# Reshaping an antibody interface against TusA

The target is the sulfurtransferase TusA: MSEYTLDCLGEACPVPLMKTEKELEKLNVGDLLIVSIDHSCAMKNVPEWARAQGHNVEIEEVDDGEWEVVIEKTK

The starting antibody Fv, numbered sequentially along each chain: VH: QVQLQESGPGLVKPSQTLSLTCSFSGFSLDYFGVSVGWIRQPSGKGLEWLAHIYRKDDKFYNPSLKSRLTISKDTSKNQVSLKITSVTAADTAVYFCARFNILRRTLDSWGQGTLVTVSS VL: DIQMTQSTSSLSASVGDRVTITCRASQSIRRRLNWYQQKPGKAVKLLIYWAKKLQSGVPSRFSGSGSGTDYTLTISSLQQEDFATYFCQQVTVSSWTFGQGTKLEIK

This is the structural model for those sequences.
């Protein structure tokens, strides 16, 4: 398992989701993708999409209005 | 109640392989949000990360030491082991194992450490 | 590789004092910073994560602040049990780096 970061700070929907999907396609099963987000729509959409794909997903608030979404690729 | 405990040889001769075992309880490596790692501290000096290992046997090593390090796990025994080859006096240190919380990026539970002395 | 510098290696203080310990990163780490407390022969304790968030069970006299490259740990009213060595750690990349530590001693 490798750990990768994706910086989506300052980016509004749909850009964080588009970048997340593209980055996950490059990764192997078991890899972690950590996505930094500061827009409320992306904070909802990225975790929802990743879970719908069957990945393991958690979200942690780093600061007021800033989140990290941790995605473990499962398939 | 998360607990980790290191065990090691105490004394190792130069050029030999140092073997360490971390035994832990209160959590399992089968959750993707945690890993177990090794950190060392030479006497009077700072902390140096060595390696950590994840549930799917993914391994990460300090690049400056990678050629000498091997980390492994035994999931059924809740154990993580570290080997350091070709030791010198510079490897004399207190060795800690710790749980890494991936979500918060924290070493949130540590063992008490075990001293290993490399001496001829 | 991101270097962490704690410019003060040793600090003397009395019980009841307000103490600040500083940590500087070689580049911006955007609050991806932890603080730890170490006492001889004991397990290291996590105090602060994300630069300012208090770990569960840590007394409220501990606080963290900072952004970019400059971070501080503050103890608002020093207690007898707070004499220890304090380390910062950056967590922005897969390799972890620590400051060299600041030892807090009784005056």
């Amino acid at each position: 398992m490798s750990e990768y970061t994706l910086d989506c700070l300052g980016e509004a929907c749909p850009v964080p989701l588009m970048k997340t999907e593209k980055e996950l396609e490059k990764l192997n099963v078991g890899d972690l993708l950590i996505v930094s987000i500061d827009h409320s729509c992306a904070m909802k959409n990225v975790p929802e999409w990743a879970r719908a794909q069957g990945h393991n997903v958690e979200i942690e608030e780093v600061d007021d209005g800033e989140w990290e979404v941790v995605i473990e690729k499962t398939k | 109640q998360v607990q980790l405990q290191e065990s090691g040889p105490g004394l190792v001769k130069p050029s030999q392989t140092l073997s360490l075992t971390c035994s832990f309880s209160g959590f399992s490596l089968d959750y993707f949000g945690v890993s177990v790692g090794w950190i060392r501290q030479p006497s009077g000096k700072g902390l140096e990360w060595l390696a950590h290992i994840y549930r799917k046997d993914d391994k990460f090593y300090n690049p400056s030491l990678k050629s000498r390090l091997t980390i492994s796990k035994d999931t059924s025994k809740n154990q993580v082991s570290l080997k350091i080859t070709s030791v010198t006096a510079a490897d004399t240190a207190v060795y800690f194992c710790a749980r890494f919380n991936i979500l918060r990026r924290t070493l949130d539970s540590w063992g008490q450490g075990t001293l290993v002395t490399v001496s001829s | 590789d991101i270097q962490m510098t704690q410019s003060t290696s040793s600090l003397s203080a009395s019980v009841g004092d307000r103490v600040t310990i500083t940590c500087r990163a070689s580049q911006s780490i955007r609050r991806r910073l932890n603080w730890y407390q170490q006492k001889p022969g004991k397990a290291v304790k996590l105090l602060i994560y994300w630069a300012k968030k208090l770990q569960s069970g840590v007394p409220s006299r501990f606080s963290g602040s900072g952004s970019g490259t400059d971070y501080t740990l503050t103890i608002s009213s020093l207690q007898q049990e707070d004499f220890a060595t304090y380390f910062c750690q950056q967590v922005t990349v897969s390799s972890w780096t620590f400051g060299q530590g600041t030892k807090l001693e009784i005056k």

Every structure and binding outcome here is a prediction from a modeled interface, not a measurement.

## 1. VH Lys56

What does histidine in place of VH Lys56, in CDR-H2, do?

Result: The swap is predicted to be helpful. Lysine has no lasting partner, whereas histidine rests against target Gly30 and hydrogen-bonds to target Glu72. VH Phe32 also gains target Val57. This mutant becomes the template, the design that new swaps are made on and compared with.

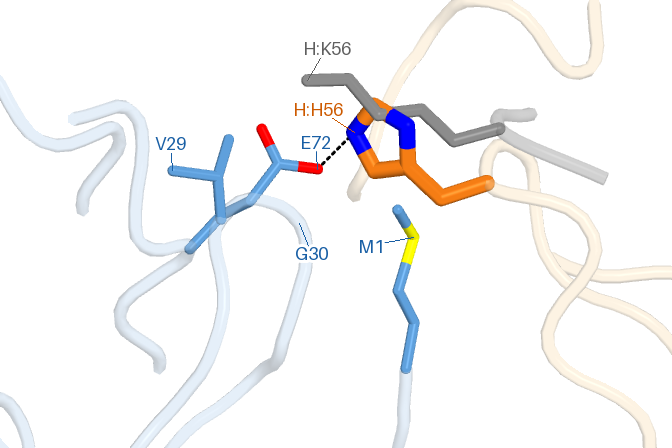
Histidine (orange) in place of VH Lys56 (gray), with target Gly30 and Glu72 (blue). These views use one predicted model apiece and draw its polar contacts as dashes; the text follows the consensus of the predictions, so the two can differ.

## 2. VL Ser94

How does proline in place of VL Ser94, in CDR-L3, fare?

Result: It comes out far behind in the prediction. Serine has no steady target contact, and the mutant cannot be placed reliably, so contacts offer no explanation. Proline's rigid backbone may distort the loop.

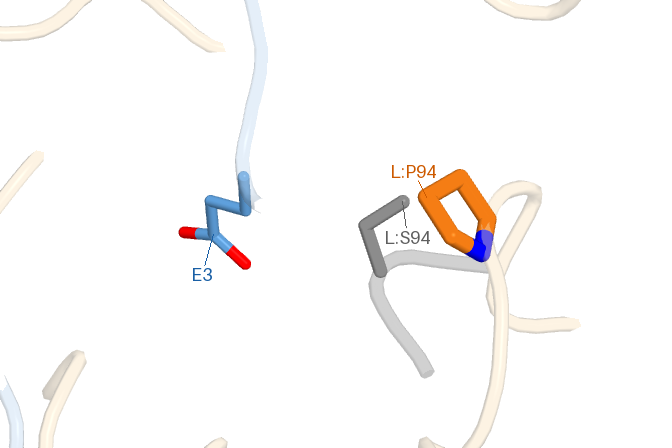
Proline in place of VL Ser94, with target Glu3.

## 3. VH Phe60

What follows from arginine in place of VH Phe60, in CDR-H2?

Result: The swap is predicted to be harmless, but brings no gain and is not kept. Phenylalanine has no regular partner, and arginine only grazes target Glu3. Elsewhere, VH Arg105 trades its salt bridge from target Glu68 to Glu3.

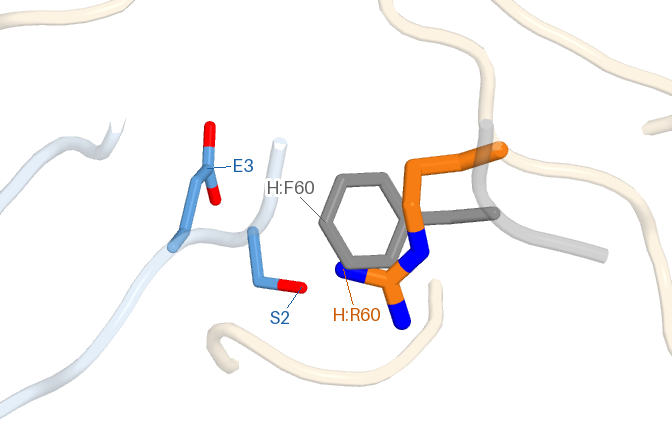
Arginine in place of VH Phe60, with target Ser2 and Glu3.

## 4. VH Phe32 and Asp58

What about threonine in place of VH Phe32 (CDR-H1), with lysine in place of VH Asp58 (CDR-H2)?

Result: The pair is predicted to be harmful. In the template, the phenyl ring lies across target Asn56, Val57, Glu58 and Glu72. The aspartate hydrogen-bonds to the backbone of target Met1, though it sits near the like-charged target Asp31. The mutant's placement is uncertain, and either swap could be responsible.

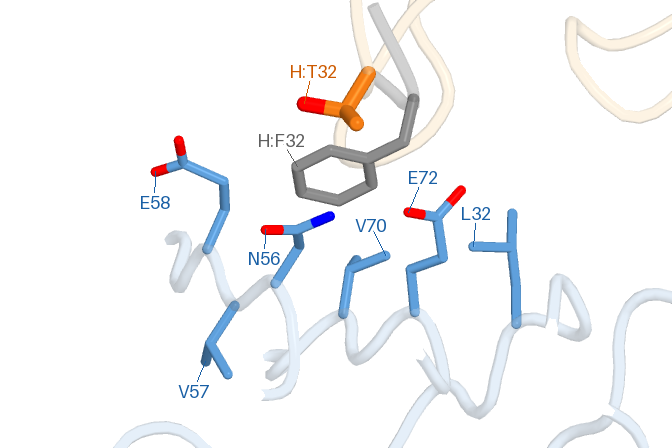
Threonine in place of VH Phe32, overlaid on the template's pose, with target Asn56, Val57, Glu58 and Glu72.

## 5. VL Arg30

Does serine in place of VL Arg30, in CDR-L1, make a difference?

Result: This mutant comes out ahead in the prediction and becomes the template. Arginine forms a salt bridge with target Asp7 and touches target Leu9, while serine holds neither. VH Arg105 gains a bridge to target Glu3, but other interactions disappear, so the contacts do not readily explain the gain.

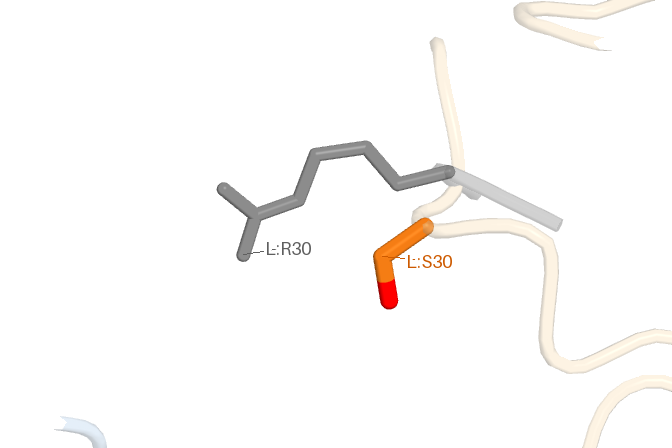
Serine in place of VL Arg30, with the old binder overlaid on the new pose and no target residue close enough to draw.

## 6. VH Arg105

What happens with threonine in place of VH Arg105, in CDR-H3?

Result: It is predicted to be harmful. The salt bridge to target Glu3 disappears, as does one between VL Arg31 and target Asp63. Threonine probably lacks both the reach and the charge for this acidic patch.

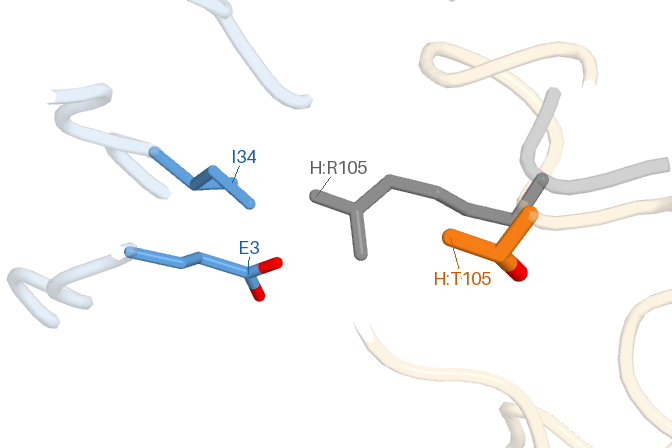
Threonine in place of VH Arg105, with target Glu3 and Ile34.

## 7. VH Phe32

How does lysine in place of VH Phe32 compare?

Result: The mutant falls far behind in the prediction, with no dependable placement. Target Glu58 and Glu72 might seem to invite a positive charge, but glutamates also offer nonpolar carbons for packing. A broad ring probably covers that surface better than a flexible chain.

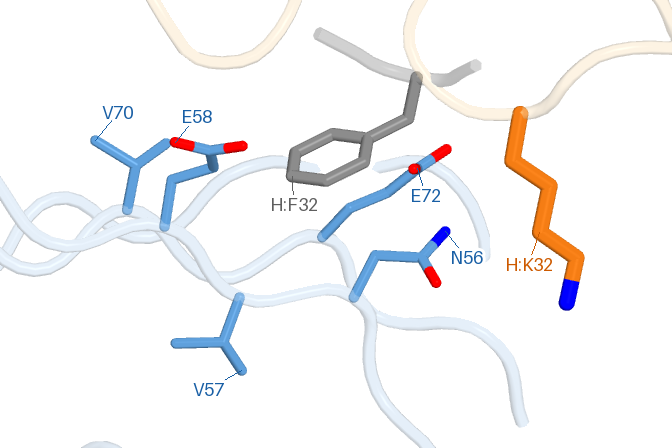
Lysine in place of VH Phe32, with target Asn56, Val57, Glu58 and Glu72.

## 8. VH Arg55 and Leu103

What comes of tyrosine in place of VH Arg55 (CDR-H2), with valine in place of VH Leu103 (CDR-H3)?

Result: Together they are predicted to be helpful, and both enter the template. Tyrosine replaces a salt bridge to target Glu72 with a hydrogen bond and packing. Valine keeps leucine's contacts with target Glu58, Ile59 and Glu60 and adds Val70. VH His56 also gains contacts with target Met1 and Glu72. This mutant alone cannot divide the credit.

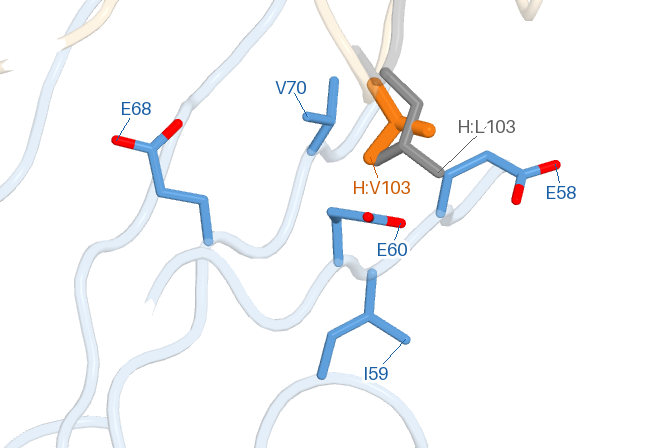
Valine in place of VH Leu103, with target Glu58, Ile59, Glu60 and Val70.

## 9. VH Phe32 and Arg105

How does isoleucine in place of VH Phe32 fare alongside serine in place of VH Arg105?

Result: The combination is predicted to be very harmful. Isoleucine retains target Leu32 and Glu72 but loses the strand from Asn56 to Glu58. Serine gives up arginine's bridges to target Glu3 and Glu68. Both losses plausibly contribute.

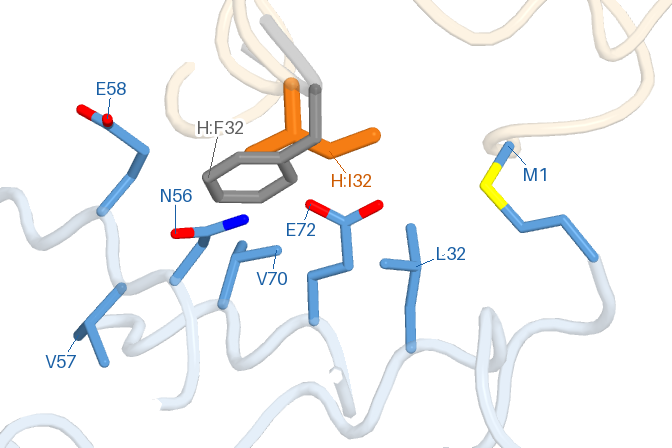
Isoleucine in place of VH Phe32, with target Leu32, Asn56, Glu58 and Glu72.

## 10. VH Phe32 and Tyr55

What about leucine in place of VH Phe32, with arginine in place of VH Tyr55?

Result: In the prediction, this pair comes out far behind. The binder shifts: leucine meets target Val29 and Thr74 instead of phenylalanine's patch, and arginine merely brushes Val29. The hydrogen bonds from VH positions 55 and 56 to target Glu72 are gone. The shift cannot be assigned to either swap alone.

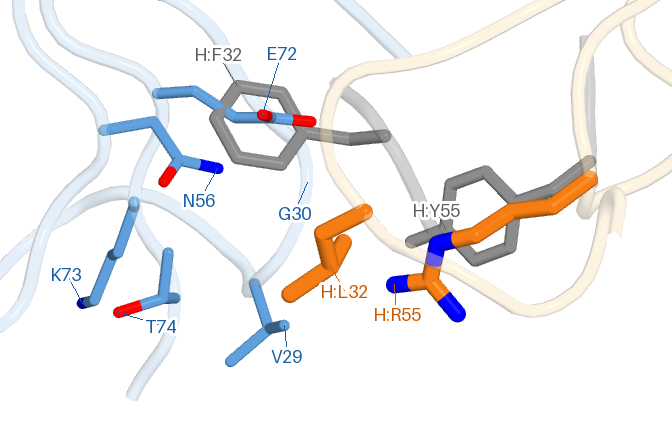
Leucine and arginine in place of VH Phe32 and Tyr55, with the old binder overlaid on the new pose near target Val29, Glu72 and Thr74.

## 11. VH Tyr55

What does arginine in place of VH Tyr55 do by itself?

Result: The reversal is predicted to be harmful. Arginine restores the salt bridge to target Glu72, but the ring's packing goes, and VH His56 and Val103 lose contacts too. With valine at VH position 103, tyrosine is therefore favored, perhaps because it helps seat both loops.

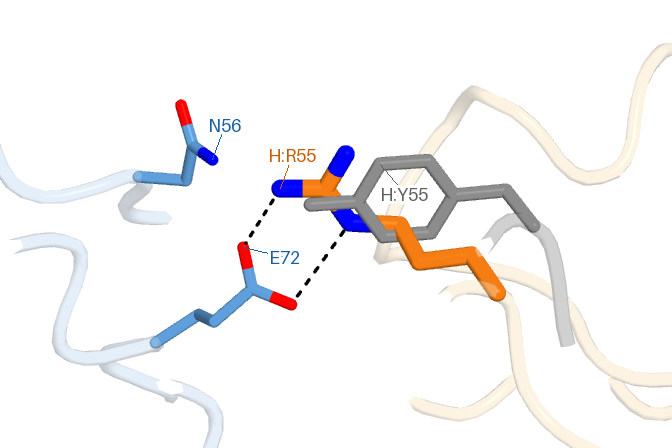
Arginine in place of VH Tyr55, with target Asn56 and Glu72.

## 12. VH Tyr55 and Arg105

What follows from histidine in place of VH Tyr55 and tyrosine in place of VH Arg105?

Result: The mutant comes out behind in the prediction. Histidine keeps a hydrogen bond to target Glu72 without the packing. The new tyrosine hydrogen-bonds to target Glu3, where arginine bridges both Glu3 and Glu68. Hydrogen bonding alone may fall short at either site or both.

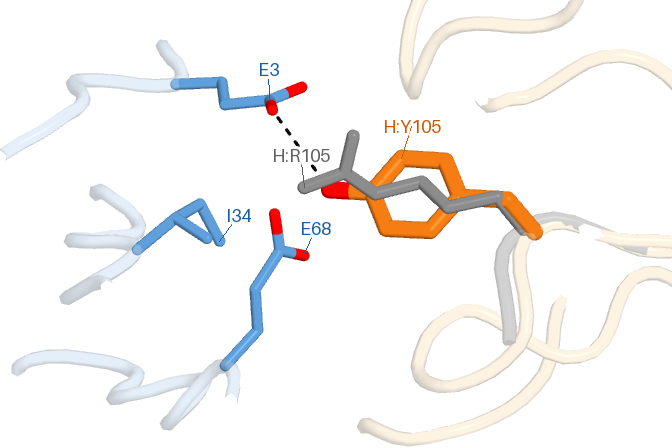
Tyrosine in place of VH Arg105, with target Glu3, Ile34 and Glu68.

## 13. VH Arg105 and VL Arg31

How do histidine in place of VH Arg105 and tyrosine in place of VL Arg31 (CDR-L1) compare?

Result: These swaps are jointly predicted to be harmful. Histidine offers only a hydrogen bond to target Glu3. Tyrosine touches target Val62 and hydrogen-bonds to Glu68, but forfeits arginine's bridges to target Asp63 and Glu66. Removing positive charge from opposite this acidic surface is the likely cost.

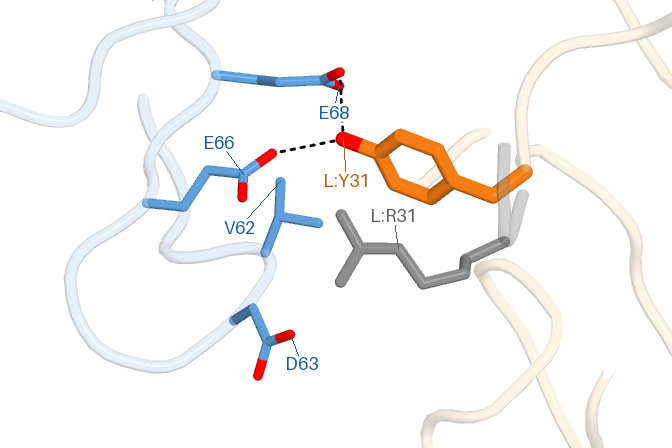
Tyrosine in place of VL Arg31, with target Val62, Asp63, Glu66 and Glu68.

## 14. VH Phe32 and Asp58

What happens with arginine in place of VH Phe32 and phenylalanine in place of VH Asp58?

Result: The prediction puts this mutant far behind, and no trustworthy pose emerges. The swaps remove both the ring that covers the target's strands and the aspartate that bonds to the backbone of target Met1. Either loss could matter.

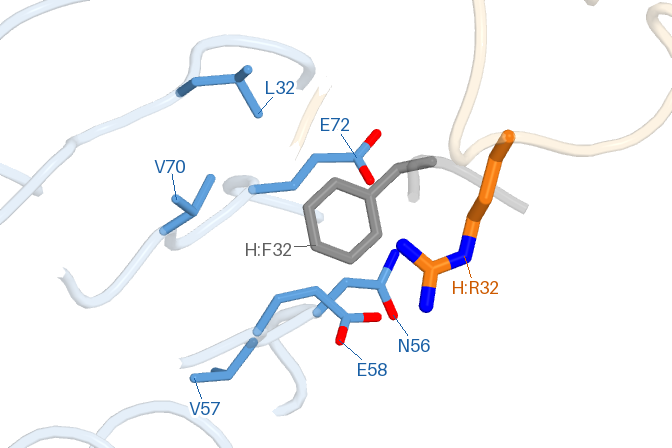
Arginine in place of VH Phe32, with target Leu32, Asn56, Glu58 and Glu72.

## 15. VH Thr106

Does serine in place of VH Thr106, in CDR-H3, make a difference?

Result: It comes out about level in the prediction, and the template stays. Neither residue steadily touches the target, so the missing methyl group probably matters little. VH Arg105 loses its bridge to target Glu68 at no evident cost.

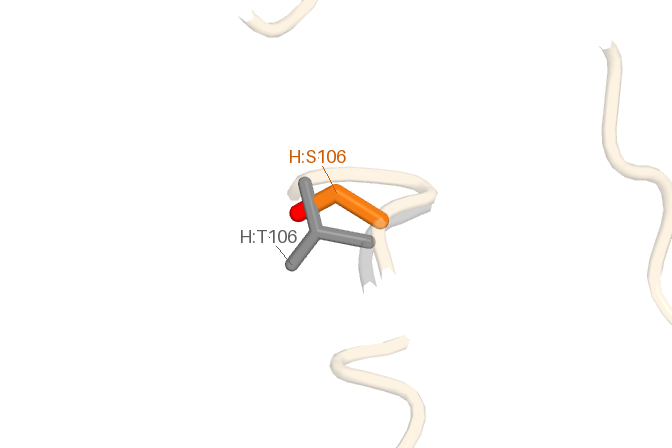
Serine in place of VH Thr106, with no target residue close enough to draw.

## 16. VH Phe60

How does leucine in place of VH Phe60 fare?

Result: The swap is predicted to be harmless, though no better, and is not kept. Phenylalanine only skims target Met1, while leucine settles against Met1 and Glu3. Losses elsewhere, including the hydrogen bond from VH Asp58 to target Met1, may cancel that gain.

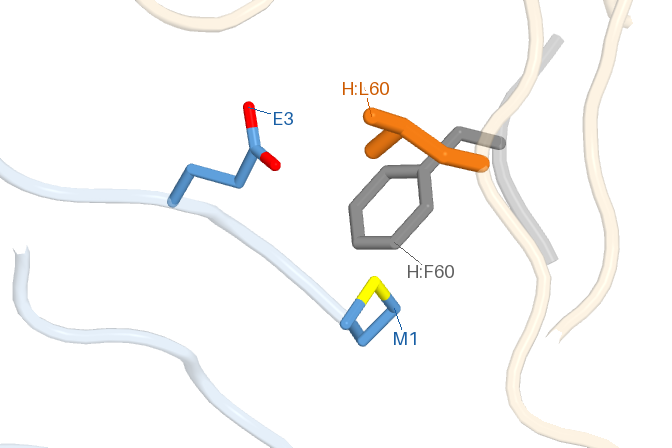
Leucine in place of VH Phe60, with the old binder overlaid on the new pose near target Met1 and Glu3.

## What TusA wants from a binder

The best design is mutant 8, which carries VH Tyr55, His56 and Val103 and VL Ser30. It comes out far ahead of the start in the prediction, with moderate confidence in its modeled interface.

Its sequence: VH: QVQLQESGPGLVKPSQTLSLTCSFSGFSLDYFGVSVGWIRQPSGKGLEWLAHIYYHDDKFYNPSLKSRLTISKDTSKNQVSLKITSVTAADTAVYFCARFNIVRRTLDSWGQGTLVTVSS VL: DIQMTQSTSSLSASVGDRVTITCRASQSISRRLNWYQQKPGKAVKLLIYWAKKLQSGVPSRFSGSGSGTDYTLTISSLQQEDFATYFCQQVTVSSWTFGQGTKLEIK

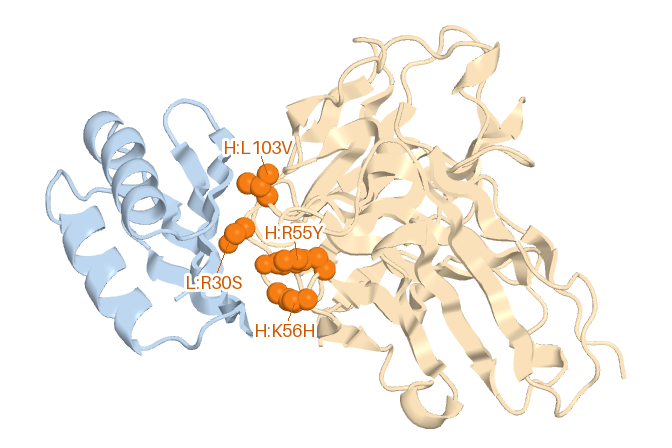
The final complex, with TusA pale blue, the binder pale orange and the changed side chains as orange spheres.

The predictions favor close packing against the target's strands. VH Phe32 covers target Leu32, Asn56 to Glu58, and Glu72. Every mutant replacing it falls behind, although only lysine is tried alone. VH Val103 supplies compact nonpolar packing nearby, with its own benefit untested. At VH positions 55 and 56, tyrosine and histidine are preferred to the original basic residues, and both hydrogen-bond to target Glu72. VH Asp58 holds the backbone of target Met1.

They also favor long, positive side chains facing the acidic patches. The clearest case is VH Arg105, opposite target Glu3 and Glu68. VH Arg104 and VL Arg31, Arg32, Lys52 and Lys53 add modeled bridges across target Glu60, Asp63, Glu66 and Glu68.

The predictions argue against losing the ring at VH 32, removing the charge at VH 105, or putting proline at VL 94. Nor do they reward every salt bridge: VH 55 and VL 30 both fare better with the neutral residues they end up carrying.